The target is the bacterial large ribosomal subunit protein bL17: MRHKNTTKKLDREKAPRKAMLENLATSLVLYEKIVTTEAKAKTMKPLVEKLITRSKIKSVHNKQQLSQIVPDKKAVQKLLDVLGPRYKERAGGYTRIIKVGPRQGDGAKMVQIELV

The starting nanobody, numbered sequentially along its chain, is: QVQLQESGGGLVQAGGSLRLSCTTSGFTSSIYQLSWFRQAPGEEREFVGASNRKGGSTDYADSVKGRFTISRDNAKNTFYLQMNSLKTEDTAVYYCAAMVRLGSTIFGVIFMAYWGQGTQVTVSS

Modelled complex:
């Protein structure tokens, strides 16, 4: 039987990674198009798509759930007022990742992640 | 208003040359990196090459190394792609892109990319 996901090392890395993902998601919601490393984009993609799915139903419950992940009030409001309605008739696939080549300096694989 | 405008595309025979230009304007922040991309119909957008802000470092896709050269004229805010020994496989819409920092966090730098509208290059056999 596999262990549960409660190791101390993973818990410490989870807190900074969670904050990173929330920051990235907020930026994508506000700017609709950002460039970051491929690893960060692939990690944040499922989070942003869940946020958009939840934003399709404008309710007190969904606003509270969005606010737990996205602390920026403008981003929560944009999810509910703009993005949810925009993607109401679409069943997923709200983001795409486009390769934009290596970053000068360190050669990191960079991608553009954008709302469709 | 941030703008990138590509020009210099056209029809050319295989073995020929073209020079593409990308003029940048309206940027309030320094451009971190300028890049050329291309997209053939039905294919993914492909990286062609990039140059940093100062023009001292260039990088090319393997498919174009030795045939394509990137240069800049900072006085004219213009970024060039010199394409030599063109092949039919080079037929595509060519895009200029600027990568600009949005901000730095404790988790790293986030960028935004601005894209031109593209210029068509058609290489006939």
């Amino acid at each position: 039987m596999r262990h549960k996901n409660t190791t101390k090392k993973l818990d410490r890395e989870k807190a900074p990674r969670k904050a990173m993902l929330e920051n990235l998601a907020t930026s994508l919601v506000l700017y609709e198009k950002i460039v970051t490393t491929e690893a960060k984009a692939k990690t944040m993609k499922p989070l942003v798509e869940k946020l958009i799915t939840r934003s399709k139903i404008k309710s007190v419950h969904n606003k509270q759930q969005l606010s737990q992940i996205v602390p920026d009030k403008k981003a929560v409001q944009k999810l509910l007022d703009v993005l949810g309605p925009r993607y109401k008739e679409r069943a997923g696939g709200y983001t795409r990742i486009i390769k934009v080549g290596p970053r000068q300096g360190d050669g990191a694989k960079m991608v553009q992640i954008e709302l469709v | 208003q941030v703008q990138l405008q590509e020009s210099g595309g056209g029809l050319v025979q295989a073995g020929g040359s073209l020079r593409l230009s990308c003029t940048t304007s309206g940027f309030t922040s320094s451009i971190y990196q300028l890049s050329w991309f291309r997209q053939a119909p039905g294919e993914e957008r492909e990286f062609v090459g990039a140059s940093n802000r100062k023009g001292g470092s260039t990088d090319y896709a393997d498919s174009v190394k030795g045939r394509f050269t990137i240069s800049r004229d900072n006085a004219k805010n213009t970024f060039y792609l010199q394409m030599n020994s063109l092949k039919t496989e080079d037929t595509a819409v060519y895009y200029c892109a600027a990568m600009v920092r949005l901000g730095s966090t404790i988790f790293g730098v986030i960028f935004m990319a601005y894209w031109g509208q593209g210029t068509q290059v058609t290489v006939s056999s």

All structures and binding effects described here are predicted by computation, and none has been measured in a laboratory.

What does A113I, in the binder's CDR3, do? Predicted binding is improved, and this design becomes the parent. Alanine only grazes target K33, V35 and Q112, whereas isoleucine rests against V35 and V100. A larger nonpolar side chain plausibly suits these two strand valines, even though binder W115 loses its contact with target V100 and its hydrogen bond to Q112.

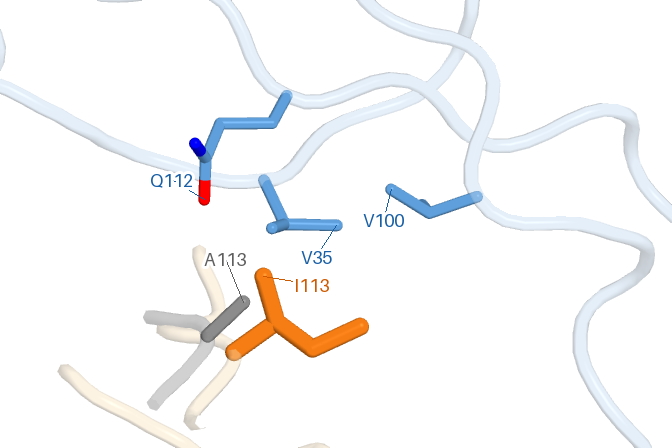
A113I is shown with the old side chain in gray, the new one in orange, and target V35, V100 and Q112 in blue. These views use one predicted model apiece and draw its polar contacts as dashes; a bond that most other predictions lack is treated as absent in the text.

How does A50L, in CDR2, fare? It is predicted to bind better and is carried forward. Leucine keeps alanine's contact with target Q104 and also reaches P102, which may explain the gain. Nearby contacts shift too: binder Y32 now lies against target Q104, binder Q33 moves its packing from target Q104 to R103, and binder S57 loses a hydrogen bond.

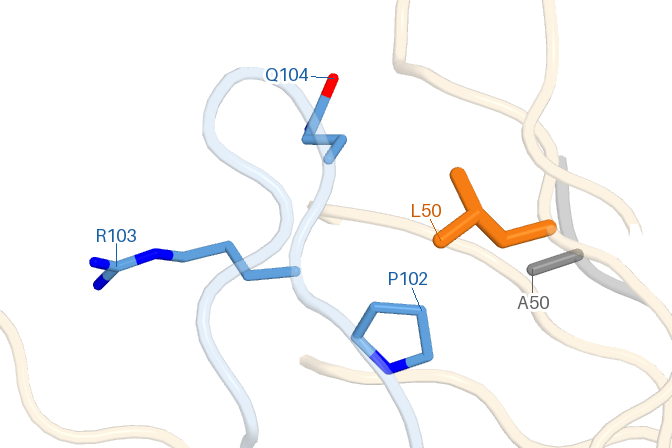
A50L is shown with target P102, R103 and Q104.

What happens when Y32E in CDR1 is paired with L50I? Predicted binding is greatly reduced, so the parent stays. Glutamate gives up tyrosine's contacts with target R103 and Q104, while isoleucine, which branches closer to the backbone than leucine, keeps Q104 but loses P102. Both changes thin the packing along one stretch of the target, and this trial alone cannot divide the blame.

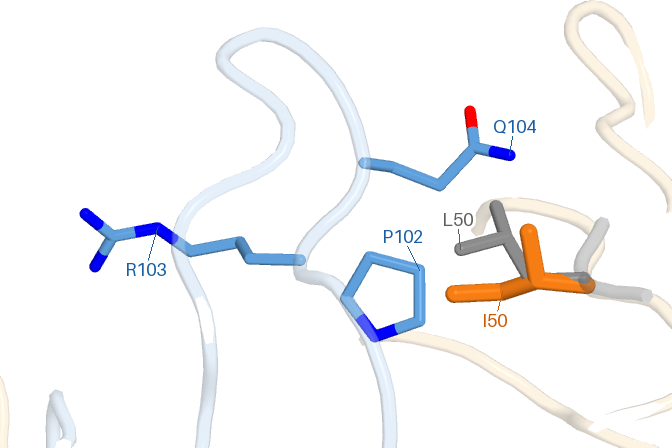
L50I appears beside target P102, R103 and Q104.

What about L102W and I113N together in CDR3? The pair is predicted to bind far worse. Tryptophan meets target Y31, as leucine does. Asparagine keeps target V100 but loses V35, which also loses contact with binder M99. A polar amide beside two valines is a likely cause, although the bulky tryptophan cannot be ruled out.

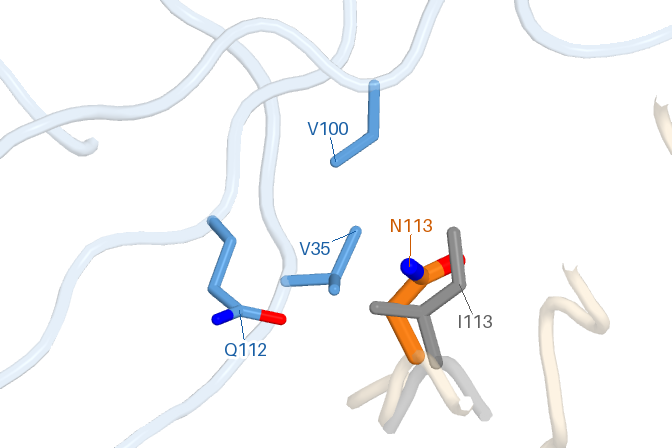
I113N is drawn with target V35, V100 and Q112.

Does T105V in CDR3 make a difference? Predicted binding is essentially unchanged, and the parent keeps threonine. Replacing its hydroxyl with a methyl removes the contact with N23 on a target helix, which suggests that this contact contributes little.

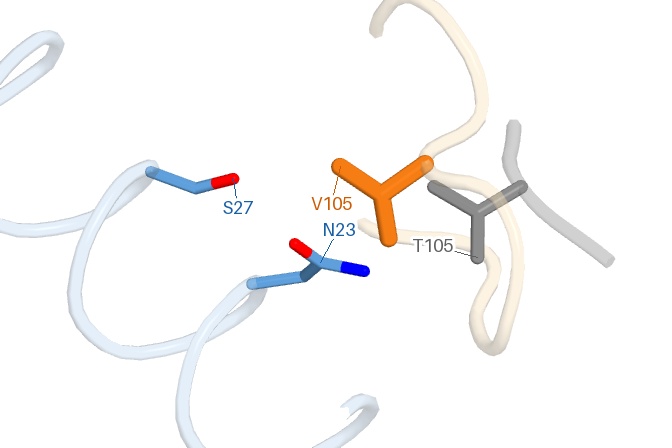
T105V is shown with target N23 and S27.

Where does M99L, also in CDR3, leave the design? It is predicted to bind about as well as the parent and is not kept. Methionine lies against target V35 and M110, while the shorter leucine retains only V35. Reaching M110 from this position appears dispensable.

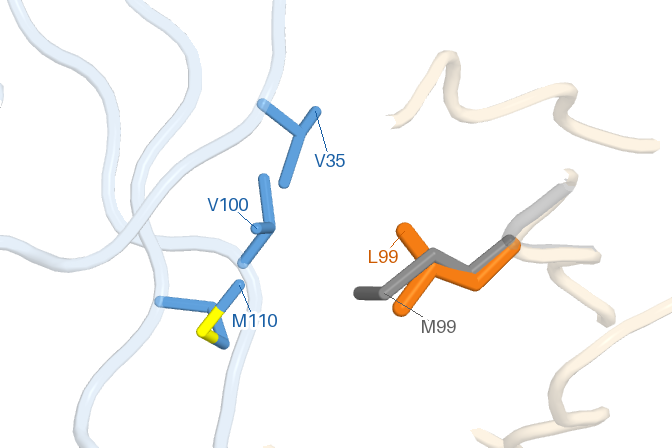
M99L appears with target V35, V100 and M110.

What comes of combining L50P with I110S in CDR3? Predicted binding is sharply reduced. Proline loses leucine's hold on target P102 and Q104, and the small, polar serine keeps target I34 but loses L24. Nonpolar packing is thus removed in two places, and proline may also strain the binder's backbone. Either change could account for much of the loss.

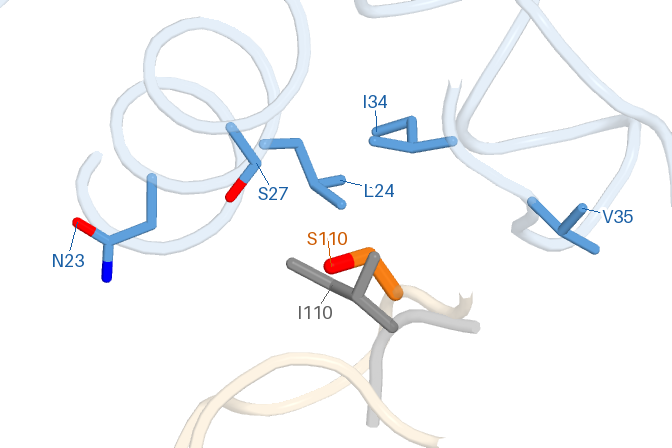
I110S is drawn with target N23, L24, S27, I34 and V35.

And if the change is I110V alone? Predicted binding stays about level, and isoleucine is retained. Like serine, valine touches target I34 without reaching L24, while binder F107 trades target P16 for N23. Losing L24 is therefore unlikely by itself to explain the previous trial, which leaves serine's polarity and small size, or the proline, as candidates.

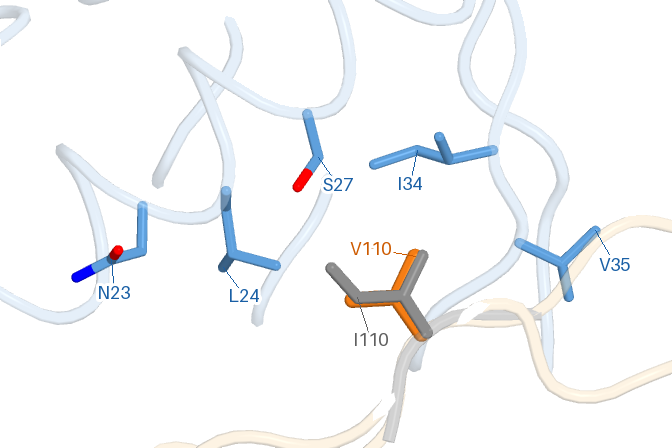
I110V is shown with target N23, L24, S27, I34 and V35.

What does Y32E do by itself? The variant is predicted to bind worse. Tyrosine lies against target R103 and Q104 and hydrogen-bonds to Q104 through its own backbone, while glutamate makes no lasting contact. An acid near an arginine might promise a salt bridge, but the ring's broad surface seems more useful here. The larger drop when L50I is included suggests that isoleucine adds its own cost.

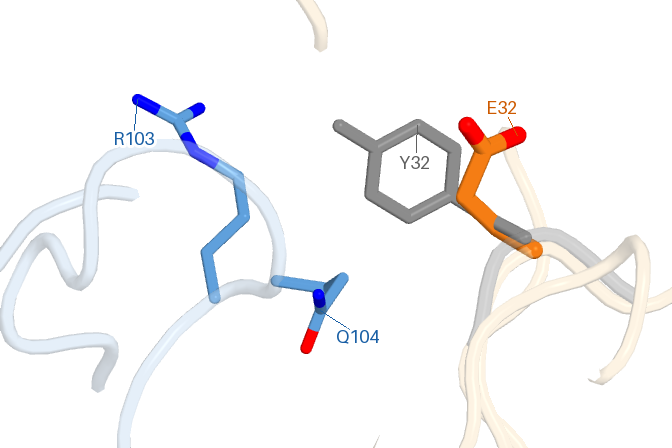
Y32E appears beside target R103 and Q104.

How much does R53K in CDR2 matter? It leaves predicted binding about the same, so the parent stands. Neither arginine nor lysine holds a contact with the target, and the positive charge is preserved, so the interface presumably has little to respond to.

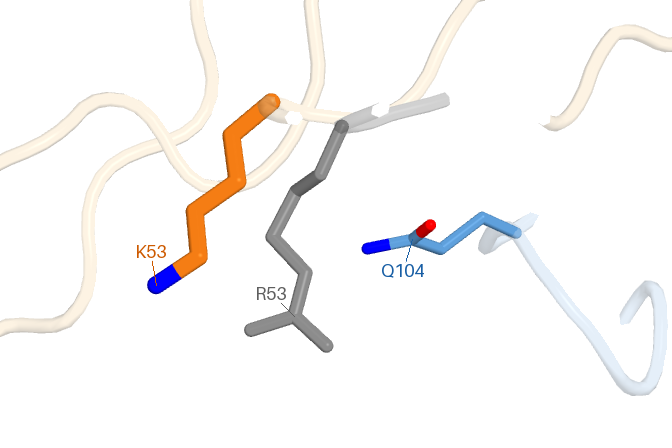
R53K is drawn with target Q104.

What follows from F111I in CDR3? This design is predicted to bind much worse. Isoleucine preserves both the main-chain hydrogen bond and the packing with target V35, but loses M110. Farther away, binder F107 loses target P16 and A19, and new contacts from binder M99 and I110 do not compensate. Branching next to the backbone may disturb how the loop sits.

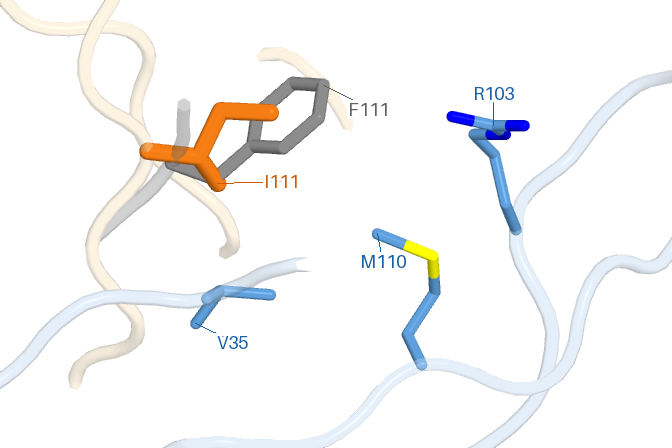
F111I is shown with target V35, R103 and M110.

How does its isomer behave in F111L? Predicted binding is roughly unchanged from the parent, which keeps phenylalanine. Leucine also holds target V35 and loses M110, so neither the M110 contact nor an aromatic ring seems essential. This time binder F107 keeps its helix contacts, supporting the idea that the position of the branch is what matters.

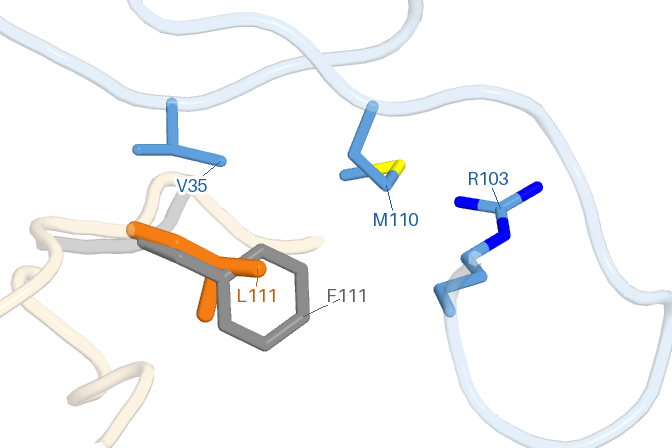
F111L appears with target V35, R103 and M110.

What is the effect of L34M in CDR1 together with G103R in CDR3? Predicted binding is improved, and both changes enter the parent. Where glycine has no stable contact, the binder's new arginine hydrogen-bonds to target S27 and leans on Y31. Binder F111 also gains contact with the target's own R103. Binder residue 34 stays off the interface, so the arginine is the likelier contributor, but it is not tested alone.

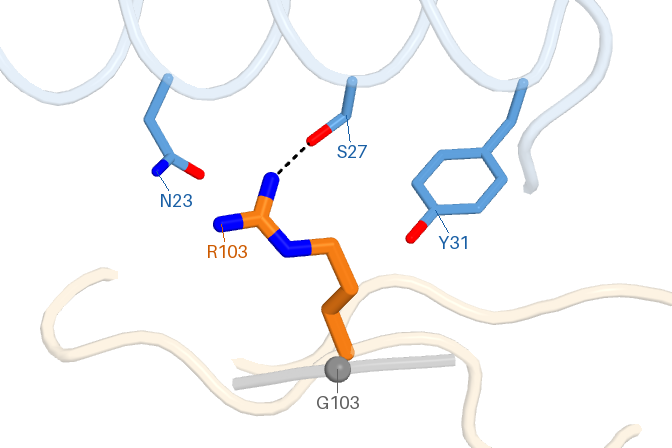
G103R is drawn with target N23, S27 and Y31.

How does this parent respond to M99V with T105Q? Predicted binding is reduced, and neither is kept. Valine loses methionine's faint contacts with target V35, V100 and M110, and glutamine loses threonine's contact with N23. Binder R103 also lets go of target S27 and Y31, and binder F107 of target A19. The cost may come from this wider shift in CDR3, which cannot be assigned to either change.

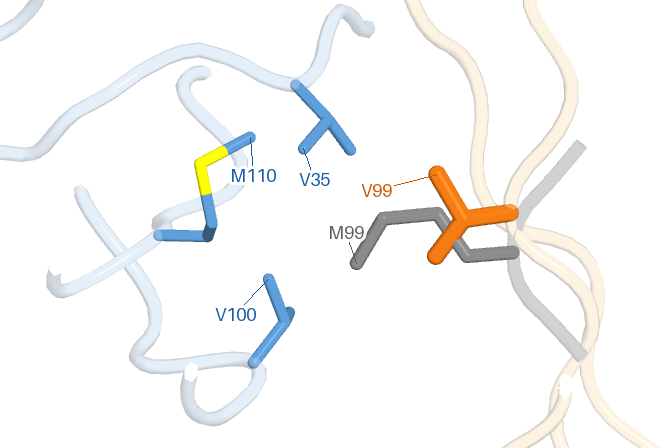
M99V is shown with target V35, V100 and M110.

What if F111Y comes with I113A, restoring the original alanine? The pair is predicted to bind about as well as the parent, which remains in place. Tyrosine keeps phenylalanine's contacts, while alanine loses target V100 and only brushes V35 and Q112. Given the earlier gain from A113I, a loss might be expected. The tyrosine, or a new contact between binder M99 and target R103, may compensate, but the contacts do not settle it.

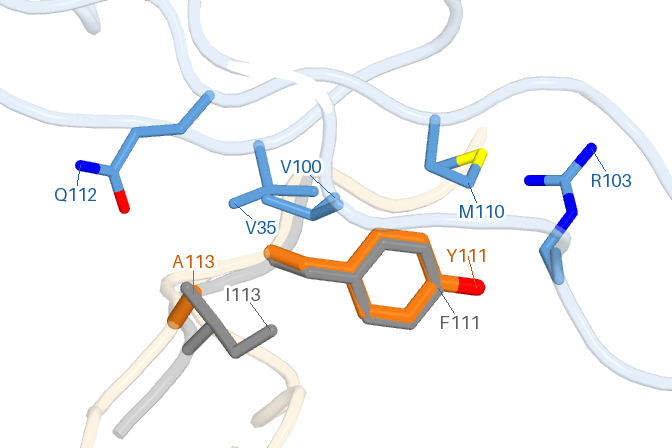
F111Y and I113A appear with target V35, V100, R103, M110 and Q112.

What, then, does F111Y do alone? Predicted binding is again about unchanged, and phenylalanine stays. Tyrosine retains the contacts with target V35, R103 and M110 and adds a hydrogen bond to that arginine. Such a bond may bring little net benefit, because both partners must give up bonds to water to form it.

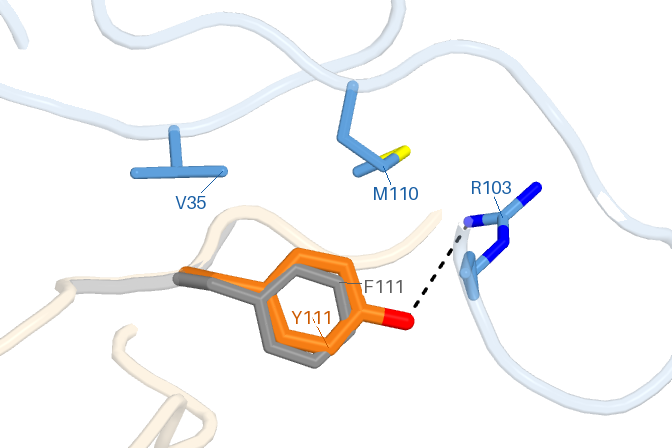
F111Y is drawn with target V35, R103 and M110.

How do S57T in CDR2 and F107E in CDR3 fare together? Predicted binding holds roughly steady, and neither is adopted. Threonine settles against target Q104, which serine only skims. Glutamate loses the ring's packing with target P16, A19 and N23, but hydrogen-bonds to N23 and keeps both the M20 contact and the backbone hydrogen bond to K40. Gains may offset losses, or both changes may be nearly neutral.

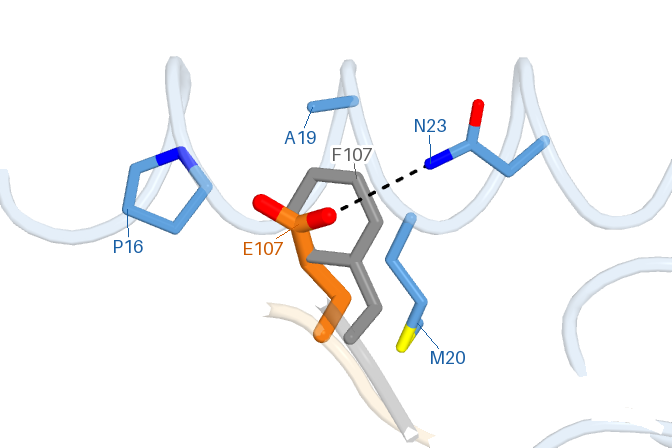
F107E is shown with target P16, A19, M20 and N23.

The best design overall carries L34M, A50L, G103R and A113I. It is predicted to bind far better than the start, with a confidently modelled interface, and its sequence is: QVQLQESGGGLVQAGGSLRLSCTTSGFTSSIYQMSWFRQAPGEEREFVGLSNRKGGSTDYADSVKGRFTISRDNAKNTFYLQMNSLKTEDTAVYYCAAMVRLRSTIFGVIFMIYWGQGTQVTVSS

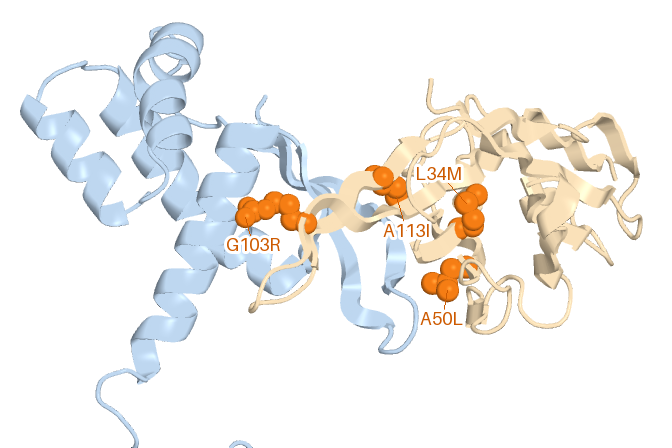
The final complex is shown with the target in pale blue, the binder in pale orange, and the side chains that differ from the start as orange spheres.

So what does bL17 want from a binder? The predictions favor nonpolar side chains against its strands. Binder I113 covers target V35 and V100, binder L50 spans target P102 and Q104, and framework residues F37 and F47 lie along target V100 to P102. Binder position 111 pairs its backbone with target V35 and accepts phenylalanine, tyrosine or leucine. Around target R103 and Q104, binder Y32 supplies a ring and binder Q33 supplies hydrogen bonds.

On the helical side, the predictions favor arginine at binder position 103, tested only with L34M, reaching target S27 and Y31. Binder L102 also meets that tyrosine, and position 110 takes isoleucine or valine against target I34. Binder F107 covers the helix around target M20, although glutamate is tolerated there alongside S57T.

The predictions argue against glutamate at binder position 32 and isoleucine at 111. They also disfavor L50I added to Y32E, L50P with I110S, L102W with I113N, and M99V with T105Q. Overall, they favor side chains whose shape preserves packing across both strands and helices, and an extra hydrogen bond does not necessarily improve predicted binding.